Designing a minibinder against a DUF5697 family protein

A glutamate ringed by binder arginines is the most distinctive residue of this site on the target, a DUF5697 family protein from Eubacteriales. Nothing here is measured: structures and binding effects alike are computational predictions.

Target sequence: MSFASKYRGKELTVMVKLLSVFGVVEVRQMRELFSHLDTKKYGKIMTLLHREGMVYTTPDAKYLASNRMSAAKVDISSSVSCFWALISIKDSIQDFCAGEMPALLTVSATGFDYDLIPVSEKALSLINDTCFDLPDGVRRLLVMRSINDAVKIERRMKNDFVIVVGEDGVTGSYEL

Starting binder, 69 residues: SREERRERREERKRISKEIDELIEEIYNFLQDNPGILDGEDVDDDDIERFRRYLPLLKRLLEEALAEAR

The predicted pose of the binder on its target:
Amino acid sequence: MSFASKYRGKELTVMVKLLSVFGVVEVRQMRELFSHLDTKKYGKIMTLLHREGMVYTTPDAKYLASNRMSAAKVDISSSVSCFWALISIKDSIQDFCAGEMPALLTVSATGFDYDLIPVSEKALSLINDTCFDLPDGVRRLLVMRSINDAVKIERRMKNDFVIVVGEDGVTGSYEL
Amino acid sequence: SREERRERREERKRISKEIDELIEEIYNFLQDNPGILDGEDVDDDDIERFRRYLPLLKRLLEEALAEAR
Repeated sequence: MSFASKYRGKELTVMVKLLSVFGVVEVRQMRELFSHLDTKKYGKIMTLLHREGMVYTTPDAKYLASNRMSAAKVDISSSVSCFWALISIKDSIQDFCAGEMPALLTVSATGFDYDLIPVSEKALSLINDTCFDLPDGVRRLLVMRSINDAVKIERRMKNDFVIVVGEDGVTGSYEL
Repeated sequence: SREERRERREERKRISKEIDELIEEIYNFLQDNPGILDGEDVDDDDIERFRRYLPLLKRLLEEALAEAR
């Protein structure tokens, strides 16, 4: 079932759920994820969410945040990269929930959990240290800016996947 | 430990189910009150009823995030 069909009529609450988990995303990213909504409907939802204090738009109009403190505290690069990865796989999602560090999000698809993990220098030790702590049925979806960063993943699981993200979205995906 | 991470994952999934149930409840409320999303003439009583859902949703989302950390 497509993302649009699965969440039809639930877009407002799903936006709140996603923004809470990611903390900060680009304005264009949320618009792209909900591209099935026409501009008028999307605008009414956003106006309502802003009025009710559920969404904050940064002064430069580039980002949506769950609150003003999220815009200051969140690793924006990691959130933006993982949101591009989410957009790329949206039609394969059965369900999602908050991830446990180093994962930002857990996505359920076809009987497996996929932990969506931003690969950053700060996260590398935790990524490697938790590799063997993941239960059966969990796979890692490792999100990185360059395939050259894959060598930094020193401990690997059987079914690790890589998503490479550029400035404007996913540029490649690989199975390791 | 692997067991501890498994237990936390199951708890996050339990909380996620509560969140999804609330999302379904809000969906049903919005179907019954289409002016909330579609109309400019929103009754203050209807918007106030909708507002009561928002803190509940936010609280459950915060609980899920706390379990993730």

Binder helix 1 runs from an acidic patch around that glutamate, target E100, to target K10 and K17. Binder helix 3 lies against target L12, V16, L48 and M54. Each variant is made from the baseline, the best design so far, and compared with it.

Problem 1. Binder R5 forms a salt bridge with target E100 and a hydrogen bond to the M101 backbone. Binder I19 touches target K17, and binder L65 grazes target S20, V21 and A98. What do R5F, I19V and L65Y do together?

Solution. The variant is predicted to be neutral and is not kept. F5 retains packing but loses the polar bonds, V19 still touches K17, and Y65 rests on S20 and V21. Gains and losses may cancel.

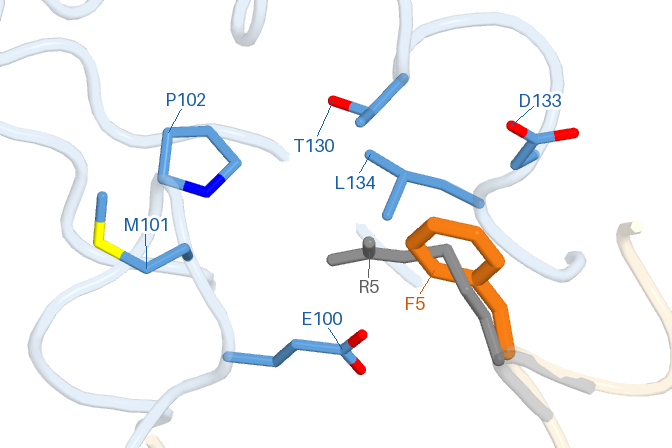
R5F near target E100, T130 and D133, with the old side chain gray, the new one orange and target residues blue. Only one of the repeated predictions is pictured each time, with dashes for its possible hydrogen bonds; the description keeps to bonds found in a majority of the models.

Problem 2. Binder L65, late in helix 3, only just reaches target S20, V21 and A98. How does L65F fare?

Solution. The predicted effect is negative, so leucine stays. F65 packs against V21 and A98, while binder I19 loses target K17. The ring may fit awkwardly, but tyrosine is tolerated alongside other swaps, so the contacts offer no clear explanation.

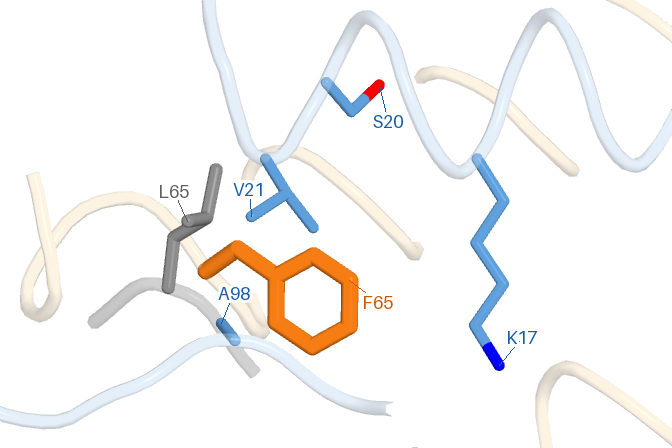
L65F beside target S20, V21 and A98.

Problem 3. Binder I26 rests on target T13, binder I36 in helix 2 brushes target L48, and binder L65 skims target V21. What follows from I26N, I36N and L65M?

Solution. The combination is predicted to be strongly deleterious and is discarded. Neither asparagine holds a contact, and binder Y27 loses target G9 and K10, although M65 meets target S20 and V21. Polar replacements for the isoleucines probably disrupt hydrophobic packing, but neither is tested alone.

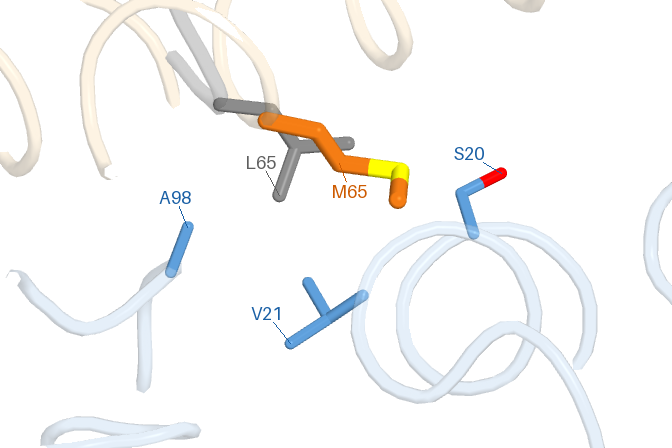
L65M with target S20, V21 and A98.

Problem 4. What if L65M is the only swap, replacing that light touch on target S20, V21 and A98?

Solution. The predicted effect is neutral, and the baseline stands. M65 settles against V21. This points to one or both isoleucine swaps as the source of the previous loss.

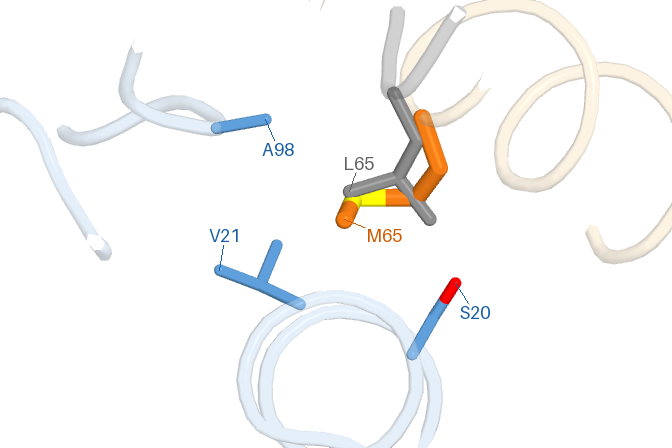
L65M near target S20, V21 and A98.

Problem 5. Binder F50, in helix 3, lies against target L12 and L48. What does F50H do?

Solution. It is far inferior by the score, so F50 stays. The binder shifts, and H50 leaves both leucines, merely grazing target E52. A smaller, more polar ring probably cannot anchor this hydrophobic patch.

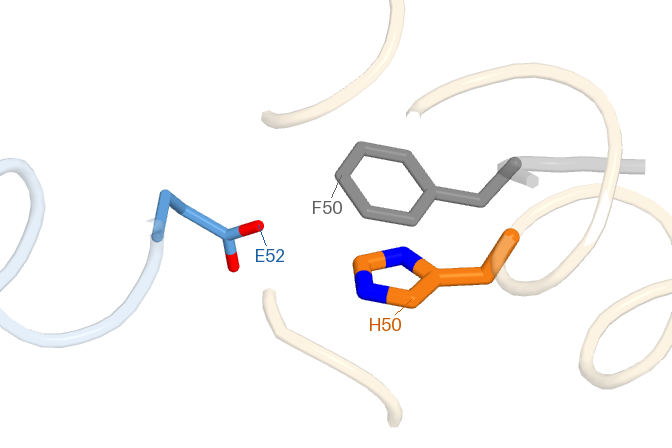
F50H near target E52, with the old binder laid onto the new pose.

Problem 6. Binder K58, in helix 3, has no lasting contact with the target. How does K58R compare?

Solution. The predicted effect is positive, and K58R enters the baseline. R58 hydrogen-bonds to the backbone of target G53 and lies against M54, while binder L37 gains target K41. Arginine's broad, flat guanidinium group may reach the backbone more readily than lysine's amine.

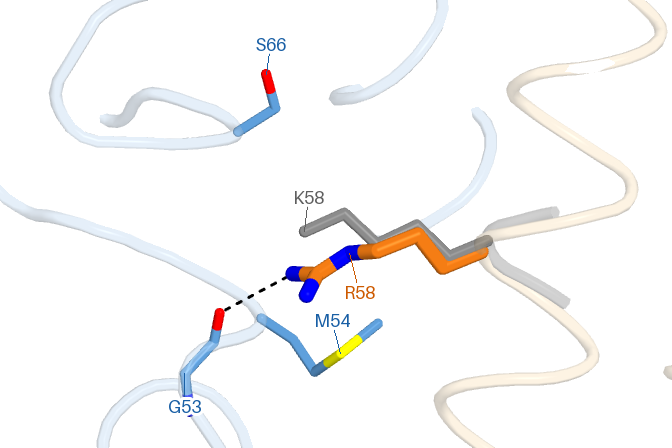
K58R beside target G53 and M54.

Problem 7. Binder L37, in helix 2, now leans on target K41. What happens with L37V?

Solution. The swap is predicted to be neutral and is set aside. The shorter valine only skims target K41, K44 and their neighbours, suggesting that close packing here contributes little.

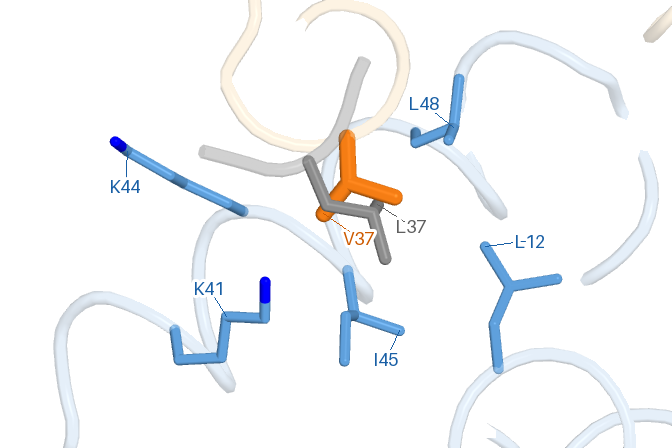
L37V among target K41, K44, I45 and L48.

Problem 8. Binder S16, midway along helix 1, hydrogen-bonds to the backbone of target F96. Binder D43 in a loop and P55 in helix 3 have no stable target partners. What do S16N, D43S and P55A do?

Solution. This variant is predicted to be beneficial, and all three swaps join the baseline. N16 hydrogen-bonds to target K17 and D95 and touches C97, while S43 and A55 stay out of contact. Binder D38 moves its salt bridge from target K41 to K44. An amide can both donate and accept hydrogen bonds, which may suit these opposite charges, and removing proline may steady the helix. No swap can be credited separately.

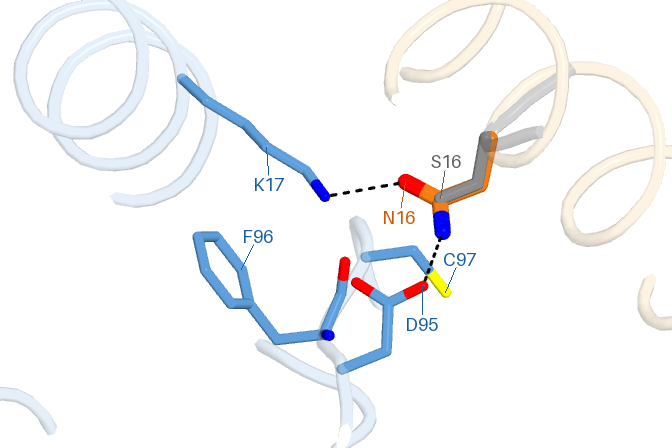
S16N with target K17, D95, F96 and C97.

Problem 9. Binder R9 pairs with target D113 and D115, binder N16 bonds to target K17 and D95, and binder D38 pairs with target K44. How do R9M, N16W and D38Y fare?

Solution. They leave the prediction about level and are not adopted. M9 packs against target D113 and V138, W16 against K17, V21, C97 and A98, and Y38 against K44. Added packing may offset the lost polar bonds.

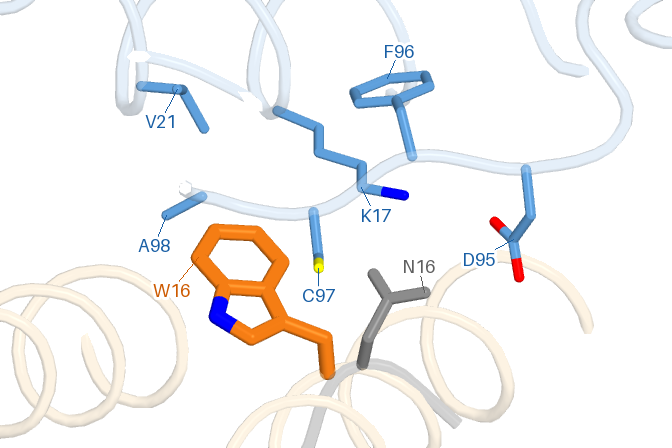
N16W among target K17, V21, C97 and A98.

Problem 10. Binder D20 forms a salt bridge with target K17 but sits near the like charge of target D95. What is the effect of D20L?

Solution. The predicted effect is neutral, so D20 remains. L20 rests against D95. Removing an attraction and a repulsion together plausibly leaves the balance unchanged.

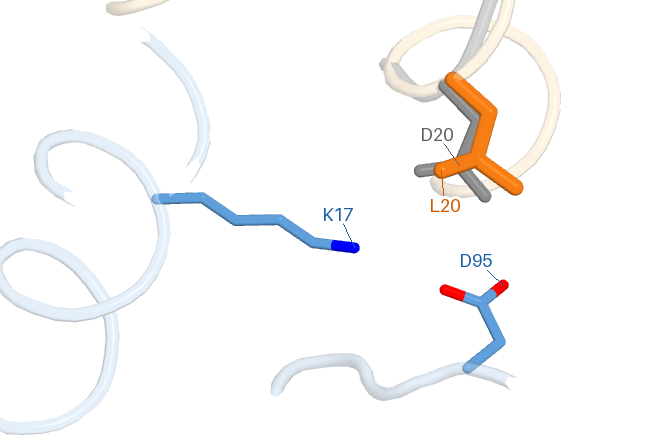
D20L beside target K17 and D95.

Problem 11. Binder R8 lies against target E100 and forms a salt bridge with it. How does R8N compare?

Solution. It is about equal by the score and is not kept. N8 hydrogen-bonds to E100, which may suffice with binder R5 and R12 still supplying positive charge.

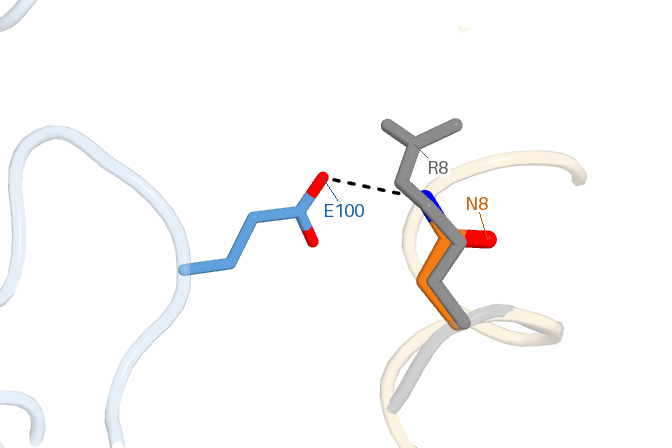
R8N next to target E100.

Problem 12. Binder E24, in helix 1, pairs with target K10. What does E24F change?

Solution. The swap is predicted to be neutral, leaving the baseline intact. F24 hardly reaches K10. The lost salt bridge is probably worth little, as is common for surface charge pairs.

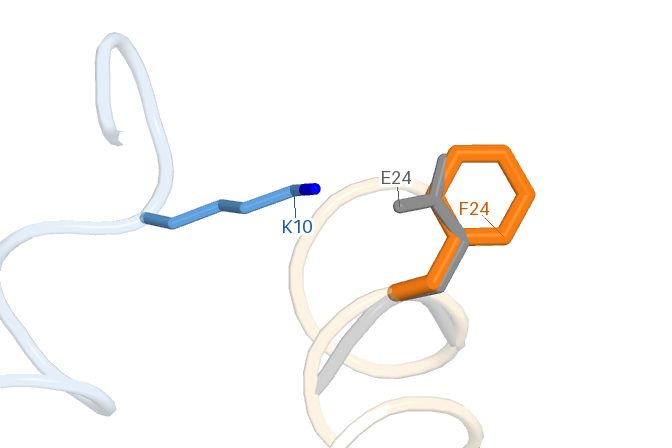
E24F next to target K10.

Problem 13. Binder R9, N16 and D38 make polar bonds to target D113 and D115, K17 and D95, and K44, respectively. What comes of R9H, N16Y and D38V?

Solution. The predicted effect is negligible, and none is carried forward. H9 hydrogen-bonds to D113, Y16 covers target K17, C97 and A98, and V38 brushes K44. Binder R5 picks up a salt bridge to D115, perhaps standing in for R9.

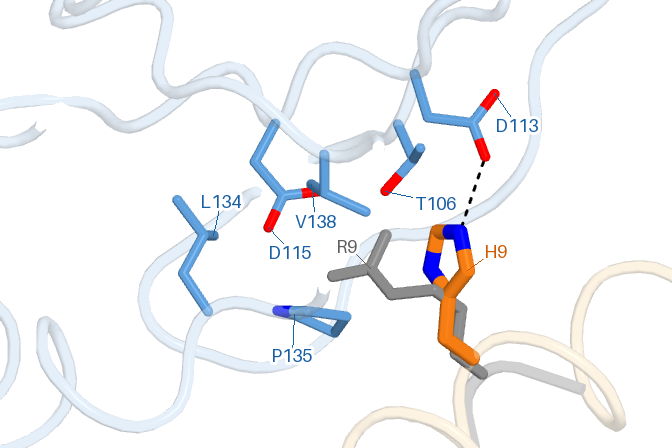
R9H near target D113, D115 and V138.

Problem 14. Besides pairing with those aspartates, binder R9 touches target V138. How does R9L fare alone?

Solution. It is predicted to be neutral, so R9 stays. L9 only grazes target T106, D113 and V138, while binder R2 and R5 gain packing against target P135. The salt bridges at position 9 appear dispensable.

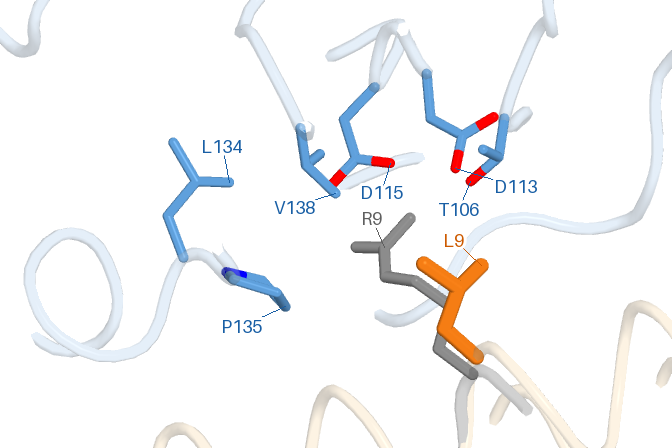
R9L near target T106, D113 and V138.

Problem 15. Binder D20 sits by the opposite charges of target K17 and D95. What happens with D20Y?

Solution. By the score it roughly matches the baseline, which is retained. Y20 finds no consistent partner, while binder N16 gains a hydrogen bond to the target F96 backbone. As with leucine, the aspartate's net contribution seems small.

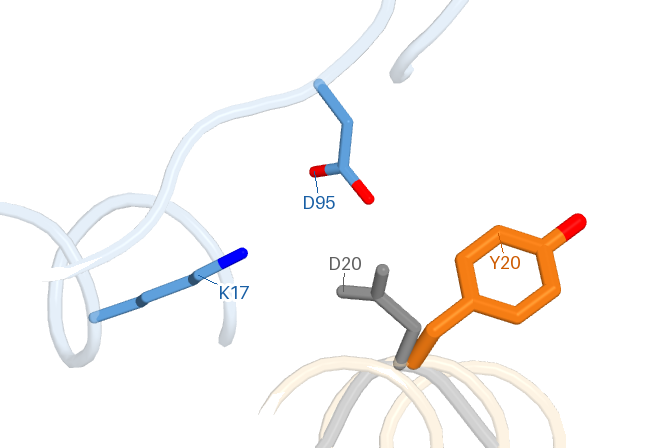
D20Y with target K17 and D95.

Problem 16. Binder R9 pairs with target D113 and D115, binder R58 engages target G53 and M54, and the binder's terminal R69 has no regular partner. What do R9H, R58Y and R69K do?

Solution. Their predicted effect is neutral, and they are dropped. H9 again bonds to D113, while Y58 and K69 merely brush target N67 and M101, respectively. Given the earlier gain from R58, the contacts do not explain why its loss is tolerated here.

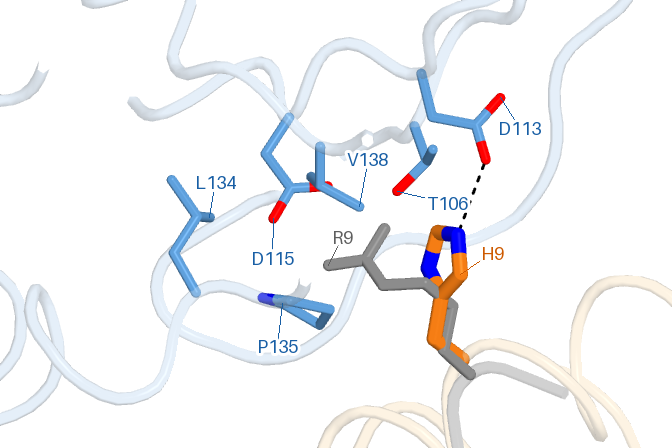
R9H beside target D113, D115 and V138.

Problem 17. Binder I23, in helix 1, rests on target K10 and T13. How does I23K compare?

Solution. It is predicted to be neutral, and isoleucine stays. K23 keeps both contacts despite the like charge of K10. Lysine's long hydrocarbon stem probably substitutes for the isoleucine.

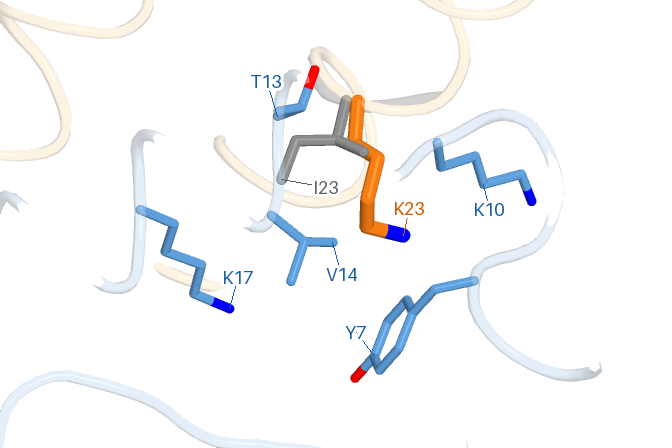
I23K near target K10 and T13.

Problem 18. Binder K13 pairs with target D113, binder D20 pairs with target K17, and binder L56 makes no persistent target contact. What follows from K13L, D20N and L56E?

Solution. The variant is about even by the score and is not adopted. L13 grazes target C97, N20 hydrogen-bonds to target K17 and D95, and E56 finds no partner. The amide's bonds may compensate for lost salt bridges, including that from binder R9 to target D115.

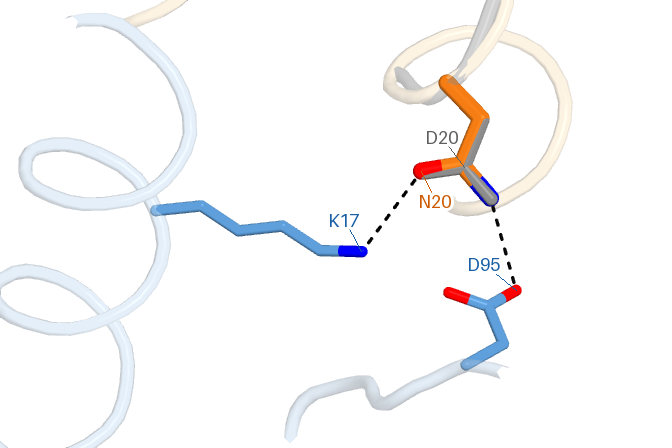
D20N beside target K17 and D95.

The best design carries S16N, D43S, P55A and K58R. It is far superior to the start by the score, and its interface is predicted with confidence.

Final binder: SREERRERREERKRINKEIDELIEEIYNFLQDNPGILDGEDVSDDDIERFRRYLALLRRLLEEALAEAR

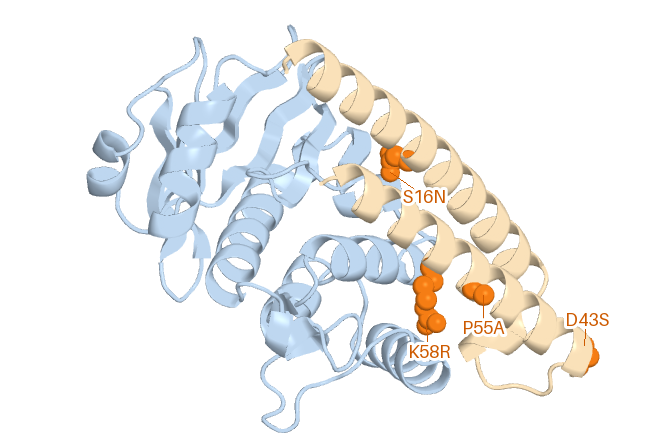
The final complex, with the target pale blue, the binder pale orange and side chains that differ from the start as orange spheres.

The predictions favor a binder with a hydrophobic anchor: phenylalanine at position 50 against target L12 and L48, with isoleucines kept at 26 and 36. Binder L54, L57 and L61 extend that surface, though they are untested. Around it, the predictions favor arginine over lysine at 58, reaching the target G53 backbone, and asparagine at 16 between target K17 and D95, in company with binder S43 and A55.

Basic side chains on helix 1 complement target E100, D113 and D115, yet individual salt bridges from binder positions 8 and 9, like those from 20 and 24, can go with little predicted cost. The changes to avoid are histidine at 50, asparagines at 26 and 36 together, and phenylalanine at 65.